# Designing an antibody Fv against a YciI family protein

The target is a YciI family protein from Pseudonocardia.

Target sequence: MEFVLTIVGDDDAYRALDEETGKEMYAGHIAFMDEAKAAGVAIPYSAELAPPSTARTLGADGTVTDGPFAETKEQLGGFYVLEVGTIDEAVEWARKIPLLPSDRIEVRPAK

Starting Fv: VH: QVQLQESGPGLVAPSQSLSITCTVSGFSILFNSMNWVRQPPGKGLEWLGMIQSSGYISYNSALKSRLSISKDNSKSQVFLKMNSLHTDDTARYYCARETVTGRDYWGQGTTLTVSS VL: DIVLTQSPASLSASVGETVTITCRASGNIYRFLAWYQQKQGKSPQLLVYSASKLADGVPSRFSGSGSGTQYSLKINSLQPEDFGSYYCQHSRGSLYTFGGGTKLEIK

Predicted complex (target, then binder):
Amino acid sequence: MEFVLTIVGDDDAYRALDEETGKEMYAGHIAFMDEAKAAGVAIPYSAELAPPSTARTLGADGTVTDGPFAETKEQLGGFYVLEVGTIDEAVEWARKIPLLPSDRIEVRPAK
Amino acid sequence: QVQLQESGPGLVAPSQSLSITCTVSGFSILFNSMNWVRQPPGKGLEWLGMIQSSGYISYNSALKSRLSISKDNSKSQVFLKMNSLHTDDTARYYCARETVTGRDYWGQGTTLTVSS
Amino acid sequence: DIVLTQSPASLSASVGETVTITCRASGNIYRFLAWYQQKQGKSPQLLVYSASKLADGVPSRFSGSGSGTQYSLKINSLQPEDFGSYYCQHSRGSLYTFGGGTKLEIK
Repeated sequence: MEFVLTIVGDDDAYRALDEETGKEMYAGHIAFMDEAKAAGVAIPYSAELAPPSTARTLGADGTVTDGPFAETKEQLGGFYVLEVGTIDEAVEWARKIPLLPSDRIEVRPAK
Repeated sequence: QVQLQESGPGLVAPSQSLSITCTVSGFSILFNSMNWVRQPPGKGLEWLGMIQSSGYISYNSALKSRLSISKDNSKSQVFLKMNSLHTDDTARYYCARETVTGRDYWGQGTTLTVSS
Repeated sequence: DIVLTQSPASLSASVGETVTITCRASGNIYRFLAWYQQKQGKSPQLLVYSASKLADGVPSRFSGSGSGTQYSLKINSLQPEDFGSYYCQHSRGSLYTFGGGTKLEIK
């Protein structure tokens, strides 16, 4: 069963990372993916998104506006798609993902 | 200028509830996360919880069942409520602004005494 | 939840000495570790954030270091105004914790 793990966080915190902390974060994501592979847990897709300022939003009236549709500091920063048996298993895997201050992960089954 | 000011009841009996208000100025809580921290007399700091700009709330796991954090963006206020008070809840209660640059903005705190 | 174990709990040192306080995390906190100073009767004040960056106005005799689960705060050439309590805090994710604190007394 596929679960989408969406990482929501503060883009300003992400842009403010110093080089050393950024390398630790990257290594942590690589380690997460390596651990999943070793356990036979497939990750069919994942992505780190460009800053929210690069987004464009298509409205219901057909207009396009710059920026993300959410008007909050915390924005979608990236995601993983995970193949595990239950939502509880997906949550336990999500705990291994490195997080910035105020980051959180929403785990939702795909249909 | 950035200012944070806590106000609360001062003295409360055991088993009752606490309500503390943090009033802020010089920034918007619509775009900043806010933290609650307490410190019992002569003891260390304890993080109580956070409300993010989006309204998402996280709590200290040990206190979660008794805590409620909320905010009113239009009044520039953040609220802390705690139920079923014990004498161990006697502490100075602080609100603080979350910042990504490590710049430090804390209120001066308000003292709660839980005593019969 | 990530637990921070701070040591020592108390420390006495003379002016001019160098002291080191440590903070150990029960899990990787990816350098999201801050150090606070608190003088008696005052609100905590940030000294170090992101493990090693000095907050604005903090003297260069303070330095932070570490990664993963092991972090330290070093105070070179201790001054009389440095006595007080010191706390580490991690900010990984949306559940934060403080260390137990270190009381620094100047001889």

Nothing here is measured: every structure and outcome is a computed prediction. Numbering is sequential along each chain; binder residues are marked HC (heavy chain) or LC (light chain), and unmarked residues are the target's.

## The polar contacts

The first variant is HC Ser53Ala with LC Arg31Leu. HC Ser53 hydrogen-bonds to Glu74 and the Lys73 backbone, while LC Arg31 forms a salt bridge with Glu20, hydrogen-bonds to Thr21 and lies against Glu24. What the pair does is sharply reduce predicted binding. No reliable pose emerges, perhaps because two nonpolar side chains now face acidic surfaces.

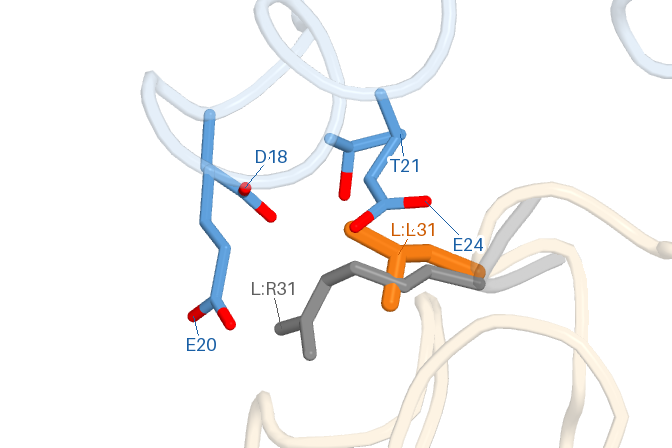
LC Arg31Leu, laid onto the parent's pose near Asp18, Glu20, Thr21 and Glu24, with the old side chain gray, the new one orange and target residues blue. The close-ups each come from a single predicted structure, whose polar contacts are dashed; the discussion ignores those that don't recur across predictions.

Next is HC Phe31Tyr/Gln52Asn. HC Phe31 grazes Glu71 and Lys73; HC Gln52 rests on Glu74 and hydrogen-bonds to Arg104 and the Ser102 backbone. Under these changes, predicted affinity hardly moves, and the parent stays. The pose differs, though: HC Tyr31 sits on Glu24 and Met25, and HC Asn52 has no steady partner. The tie therefore doesn't show that asparagine can do glutamine's job.

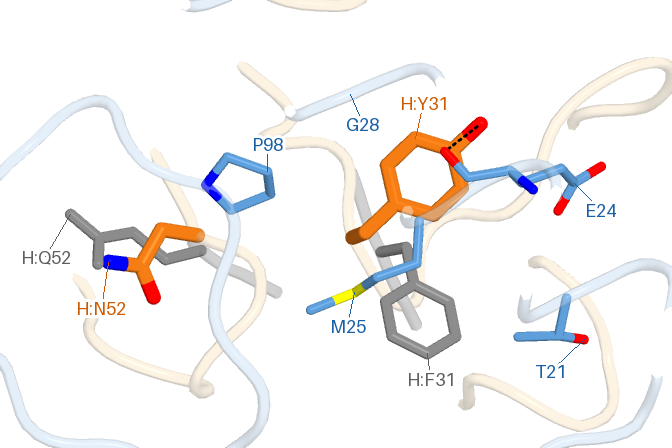
HC Phe31Tyr/Gln52Asn near Glu24, Met25 and Pro98, with the old binder laid onto the new pose.

HC Gln52Phe with LC Tyr96Leu replaces the same glutamine and a tyrosine that hydrogen-bonds to Ser102. This yields a binder predicted to grip far less firmly than the parent. The model finds no convincing pose; neither new side chain can hydrogen-bond, so losing both links to Ser102 may be too much.

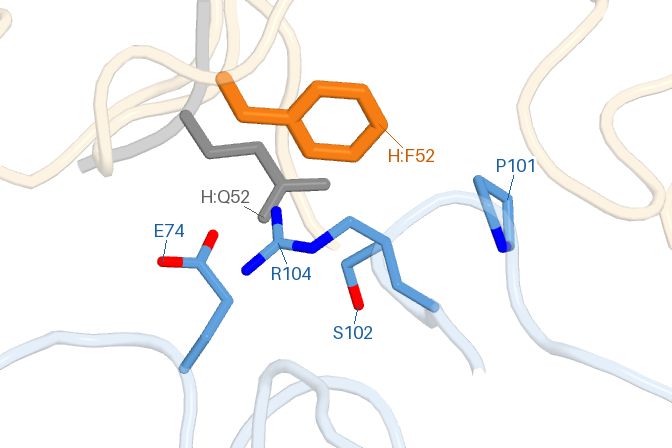
HC Gln52Phe beside Glu74, Pro101, Ser102 and Arg104.

HC Ser54Thr/Val100Ile comes with LC Ser94Asn. HC Ser54 touches Thr72 and hydrogen-bonds to Glu74, HC Val100 meets Asp12 and Ala13, and LC Ser94 brushes Asp103. The binder bearing all three is expected to stick much worse than the parent. Its placement is uncertain. Each side chain grows, so crowding is possible, but no single change can be blamed.

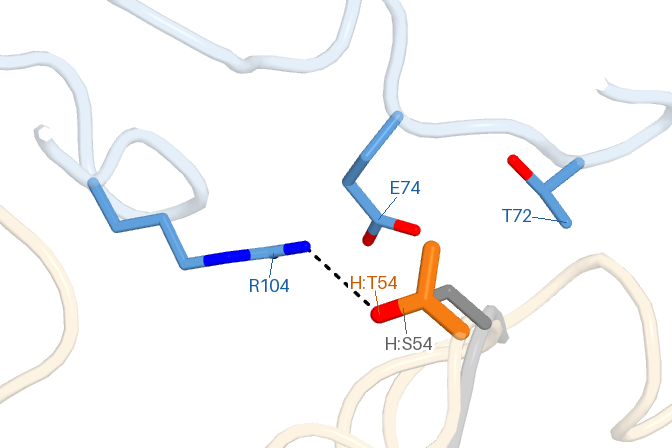
HC Ser54Thr near Thr72, Glu74 and Arg104.

## LC position 30 and its surroundings

HC Phe31Asp with LC Tyr30Val alters the phenylalanine skimming Glu71 and Lys73 and a tyrosine lying across Glu24, Met25, Gly28 and Pro98. The prediction flags a large affinity loss. No dependable pose results, and valine may be too short to cover that patch.

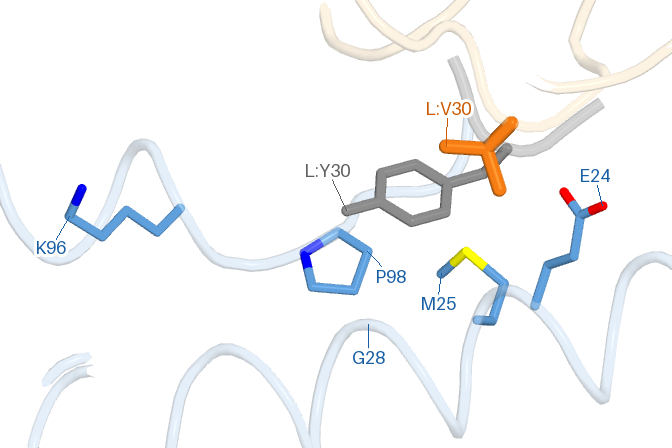
LC Tyr30Val near Glu24, Met25, Gly28 and Pro98.

LC Tyr30Gly/Arg31His/Ser50Gly changes that tyrosine, the arginine paired with Glu20, and a serine just reaching Asp18. Together they cut predicted binding drastically. The model cannot settle on a pose, plausibly because glycine offers no packing surface and histidine is shorter than arginine and mostly uncharged.

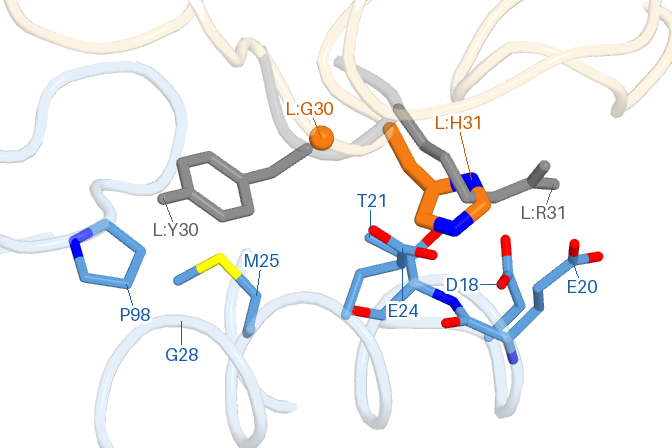
LC Tyr30Gly/Arg31His, laid onto the parent's pose near Glu20, Thr21, Glu24, Met25 and Pro98.

HC Phe31Asp with LC Tyr30Phe revisits the light touch on Glu71 and Lys73 and the ring over Met25 and Pro98. Predicted affinity moves upward, and this becomes the parent. LC Phe30 covers Met25, Gly28 and Pro98, HC Asp31 grazes Lys73, and HC Ser53 loses two hydrogen bonds. Only LC position 30 separates this from the valine variant, so phenylalanine is clearly preferred there, probably for its broad nonpolar face. Either change could explain the gain over the start.

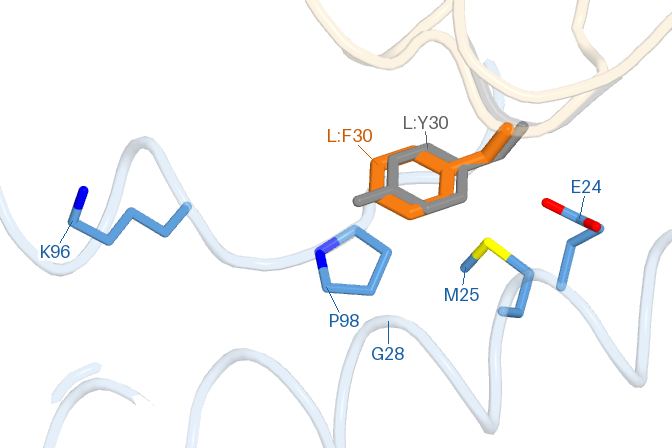
LC Tyr30Phe near Glu24, Met25, Gly28 and Pro98.

## Around the Leu99–Ser102 loop

In LC Phe32Leu/Ser50Ile/Ser91Leu, the outgoing phenylalanine touches Leu17, Thr21, Met25, Leu100 and Pro101, LC Ser50 skims Asp18 and Thr21, and LC Ser91 rests on Pro101. The resulting binder has a weaker predicted grip than the parent. LC Ile50 gains packing on Leu17 and Asp18, but LC Leu32 keeps only Met25 and Leu100, and LC Leu91 merely brushes the loop. Thinner coverage of Pro101 by these residues may contribute.

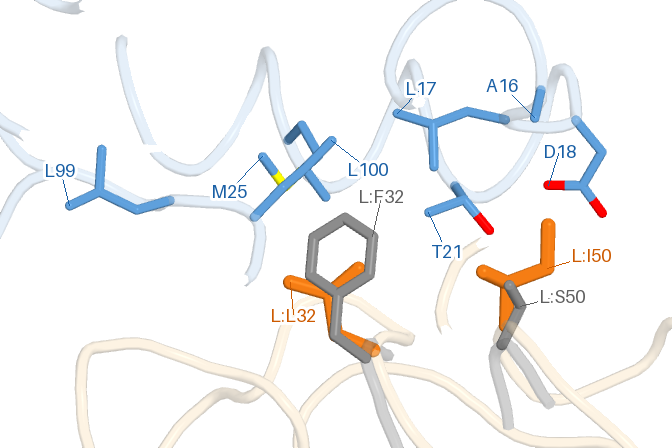
LC Phe32Leu/Ser50Ile near Leu17, Asp18, Thr21, Met25 and Leu100.

LC Phe30Trp/Gly93Ala enlarges the ring on Met25, Gly28 and Pro98, and a glycine whose backbone hydrogen-bonds to those of Leu100 and Ser102. This binder is predicted to stick far worse than the parent. LC Trp30 touches Glu24 and Pro98 but leaves Met25 and Gly28. LC Ala93 meets Leu99 and keeps the Leu100 bond, but both it and LC Tyr96 lose bonds to the Ser102 backbone. Extra bulk at either site may disturb the fit.

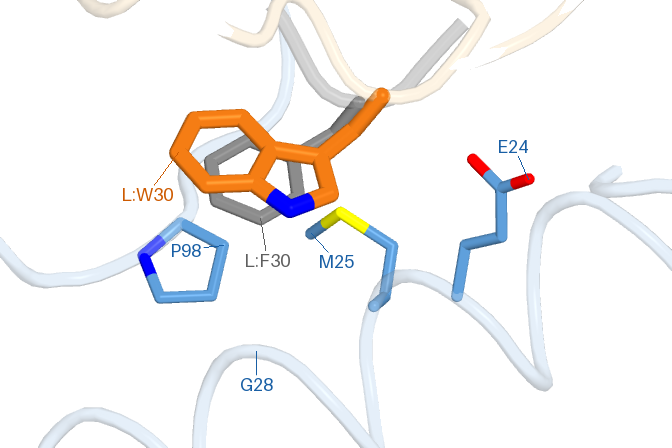
LC Phe30Trp near Glu24, Met25, Gly28 and Pro98.

HC Ser53Gly with LC Ser91Asn replaces one serine now only grazing Lys73 and Glu74 and another resting on Pro101. The model flags a steep affinity loss. It offers no trustworthy pose; glycine might loosen its loop, or a polar amide might suit the proline ring poorly.

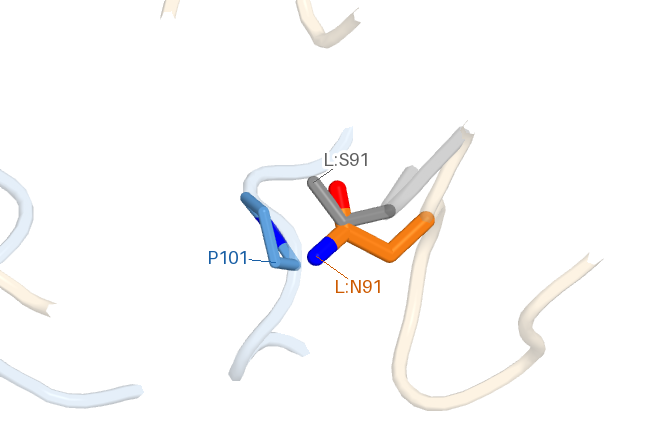
LC Ser91Asn beside Pro101.

LC Phe32Leu/Ser50Ile/Tyr96Leu again changes the ring spanning Leu17 to Pro101 and the serine near Asp18, now alongside the tyrosine bonded to the Ser102 backbone. What this trio does is boost predicted binding, making it the parent. LC Leu32 contacts Met25 and Leu100, and LC Ile50 contacts Leu17 and Asp18. LC Leu96 and HC Met50 both pack on Pro101, while HC Gln52 gains bonds to the Pro101 and Asp103 backbones. Better enclosure of the proline may be the benefit. LC Tyr96Leu fared badly alongside HC Gln52Phe, so it may depend on that glutamine.

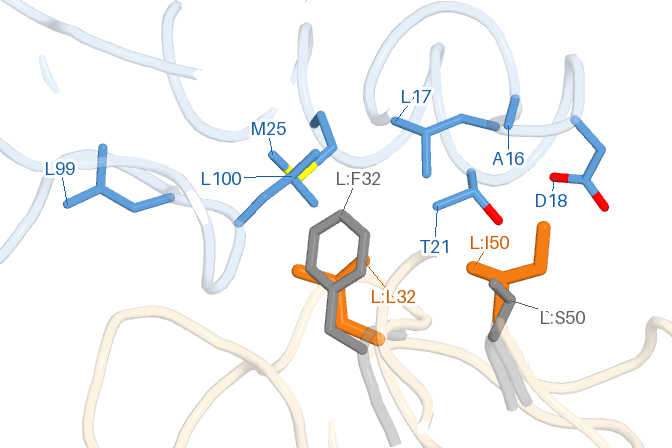
LC Phe32Leu/Ser50Ile near Leu17, Asp18, Met25, Leu99 and Leu100.

LC Leu32Met/Ser91Thr changes the leucine on Met25 and Leu100 and the serine on Pro101. Under this pair, computed affinity falls a long way. LC Met32 retains only Leu100, and LC Thr91 still touches Pro101. Losing Met25 hardly explains so large a drop.

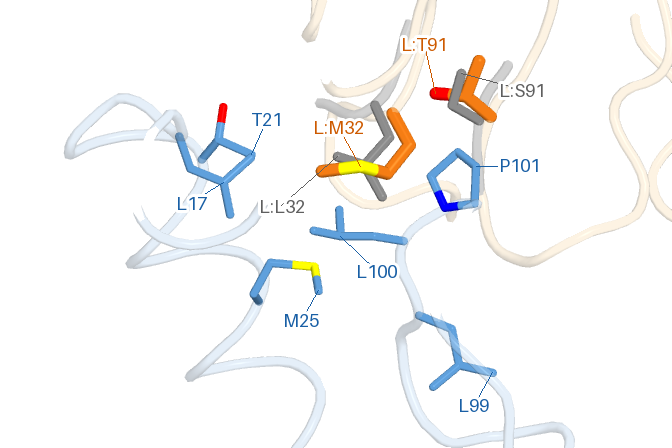
LC Leu32Met/Ser91Thr near Met25, Leu100 and Pro101.

HC Ile57Ala with LC Ser91Leu alters an isoleucine with no steady target contact and that same serine on Pro101. It yields a firmer predicted grip and becomes the parent. HC Ala57 makes no steady contact either, and LC Leu91 only skims Leu99, Leu100 and Pro101. Elsewhere, HC Val100 moves from Ala16 to Pro101, and HC Thr101 picks up Ala13 and Ala16. The gain may thus be indirect, and since LC Leu91 also appeared in a weaker variant, its value may depend on its neighbours.

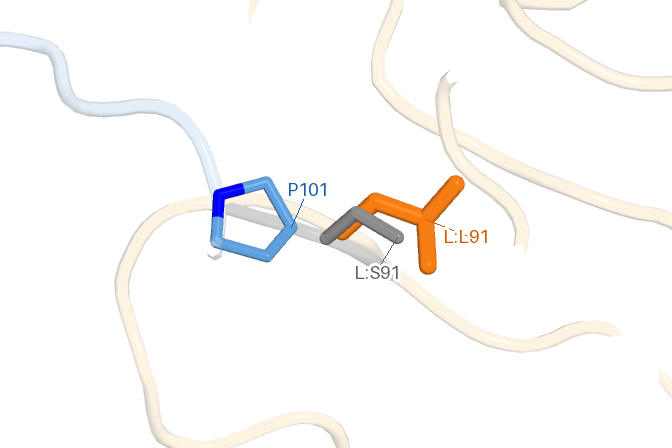
LC Ser91Leu beside Pro101.

## Across both chains

HC Tyr56Met joins LC Leu32Phe/Lys53Thr. HC Tyr56 lies against Arg104, LC Leu32 against Met25 and Leu100, and LC Lys53 just reaches Ala16. The binder bearing them is modelled to stick much worse than the parent. No clear pose appears. Arginine often favors an aromatic partner, and the restored phenylalanine might crowd the remodelled site, but neither idea is tested alone.

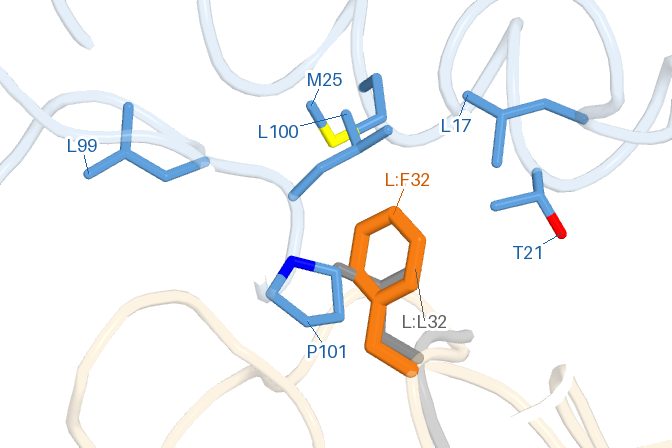
LC Leu32Phe near Leu17, Thr21, Met25, Leu100 and Pro101.

HC Met50His/Glu98Ile with LC Phe30Ile replaces two residues packed on Pro101 and the ring over Glu24, Met25, Gly28 and Pro98. The prediction flags a major affinity loss. HC His50 stays on Pro101, HC Ile98 has no steady contact, and LC Ile30 keeps only Glu24 and Met25. LC Arg92 also loses its bond to the Arg95 backbone. Isoleucine, like valine, may be a poor substitute for the flat ring.

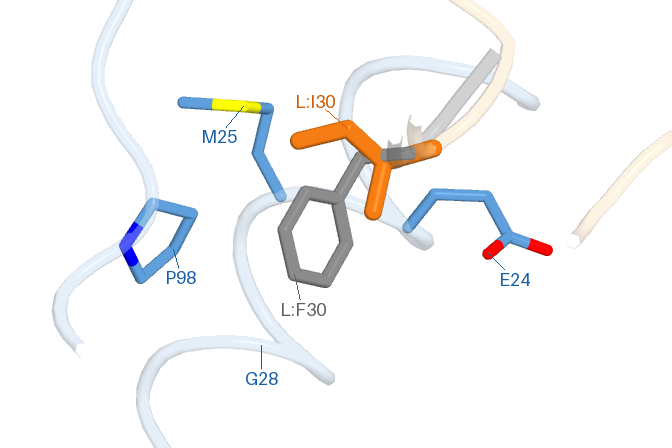
LC Phe30Ile near Glu24, Met25, Gly28 and Pro98.

## What this target wants

The best design carries HC Phe31Asp/Ile57Ala and LC Tyr30Phe/Phe32Leu/Ser50Ile/Ser91Leu/Tyr96Leu. It is predicted to bind far better than the start, with a confidently modelled interface.

Final Fv: VH: QVQLQESGPGLVAPSQSLSITCTVSGFSILDNSMNWVRQPPGKGLEWLGMIQSSGYASYNSALKSRLSISKDNSKSQVFLKMNSLHTDDTARYYCARETVTGRDYWGQGTTLTVSS VL: DIVLTQSPASLSASVGETVTITCRASGNIFRLLAWYQQKQGKSPQLLVYIASKLADGVPSRFSGSGSGTQYSLKINSLQPEDFGSYYCQHLRGSLLTFGGGTKLEIK

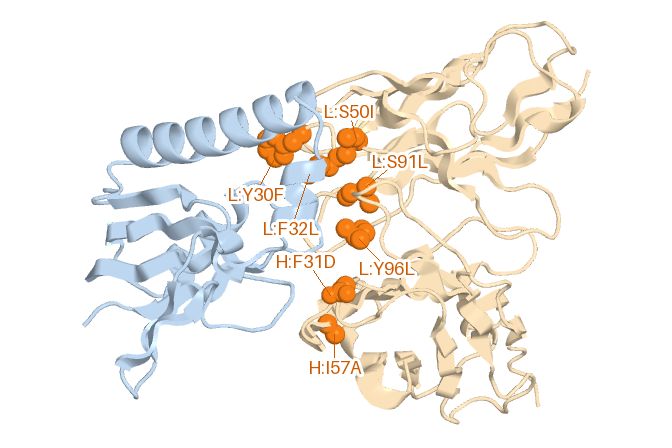
The final complex, with the target pale blue, the binder pale orange and changed side chains as orange spheres.

The predictions favor a largely nonpolar centre: LC Phe30 across Met25, Gly28 and Pro98, LC Leu32 on Met25 and Leu100, and LC Ile50 on Leu17. Pro101 is enclosed by LC Leu96 and HC Met50, Glu98 and Val100.

Around that centre, they favor matched polar partners. LC Arg31 pairs with Asp18 and Glu20, HC Ser53 and Ser54 hydrogen-bond to Glu74, and HC Gln52 bonds to Arg104 and the Pro101–Asp103 backbone. HC Tyr56 lies against Arg104, while LC Arg92 and a compact LC Gly93 bond to the backbone at Arg95, Lys96 and Leu99.

They disfavor variants that put a small, branched or oversized residue at LC position 30, remove the LC Arg31 charge, or strip hydrogen-bonding groups from HC positions 52 and 53. Since every variant combines changes, these warnings apply most firmly to the combinations tried.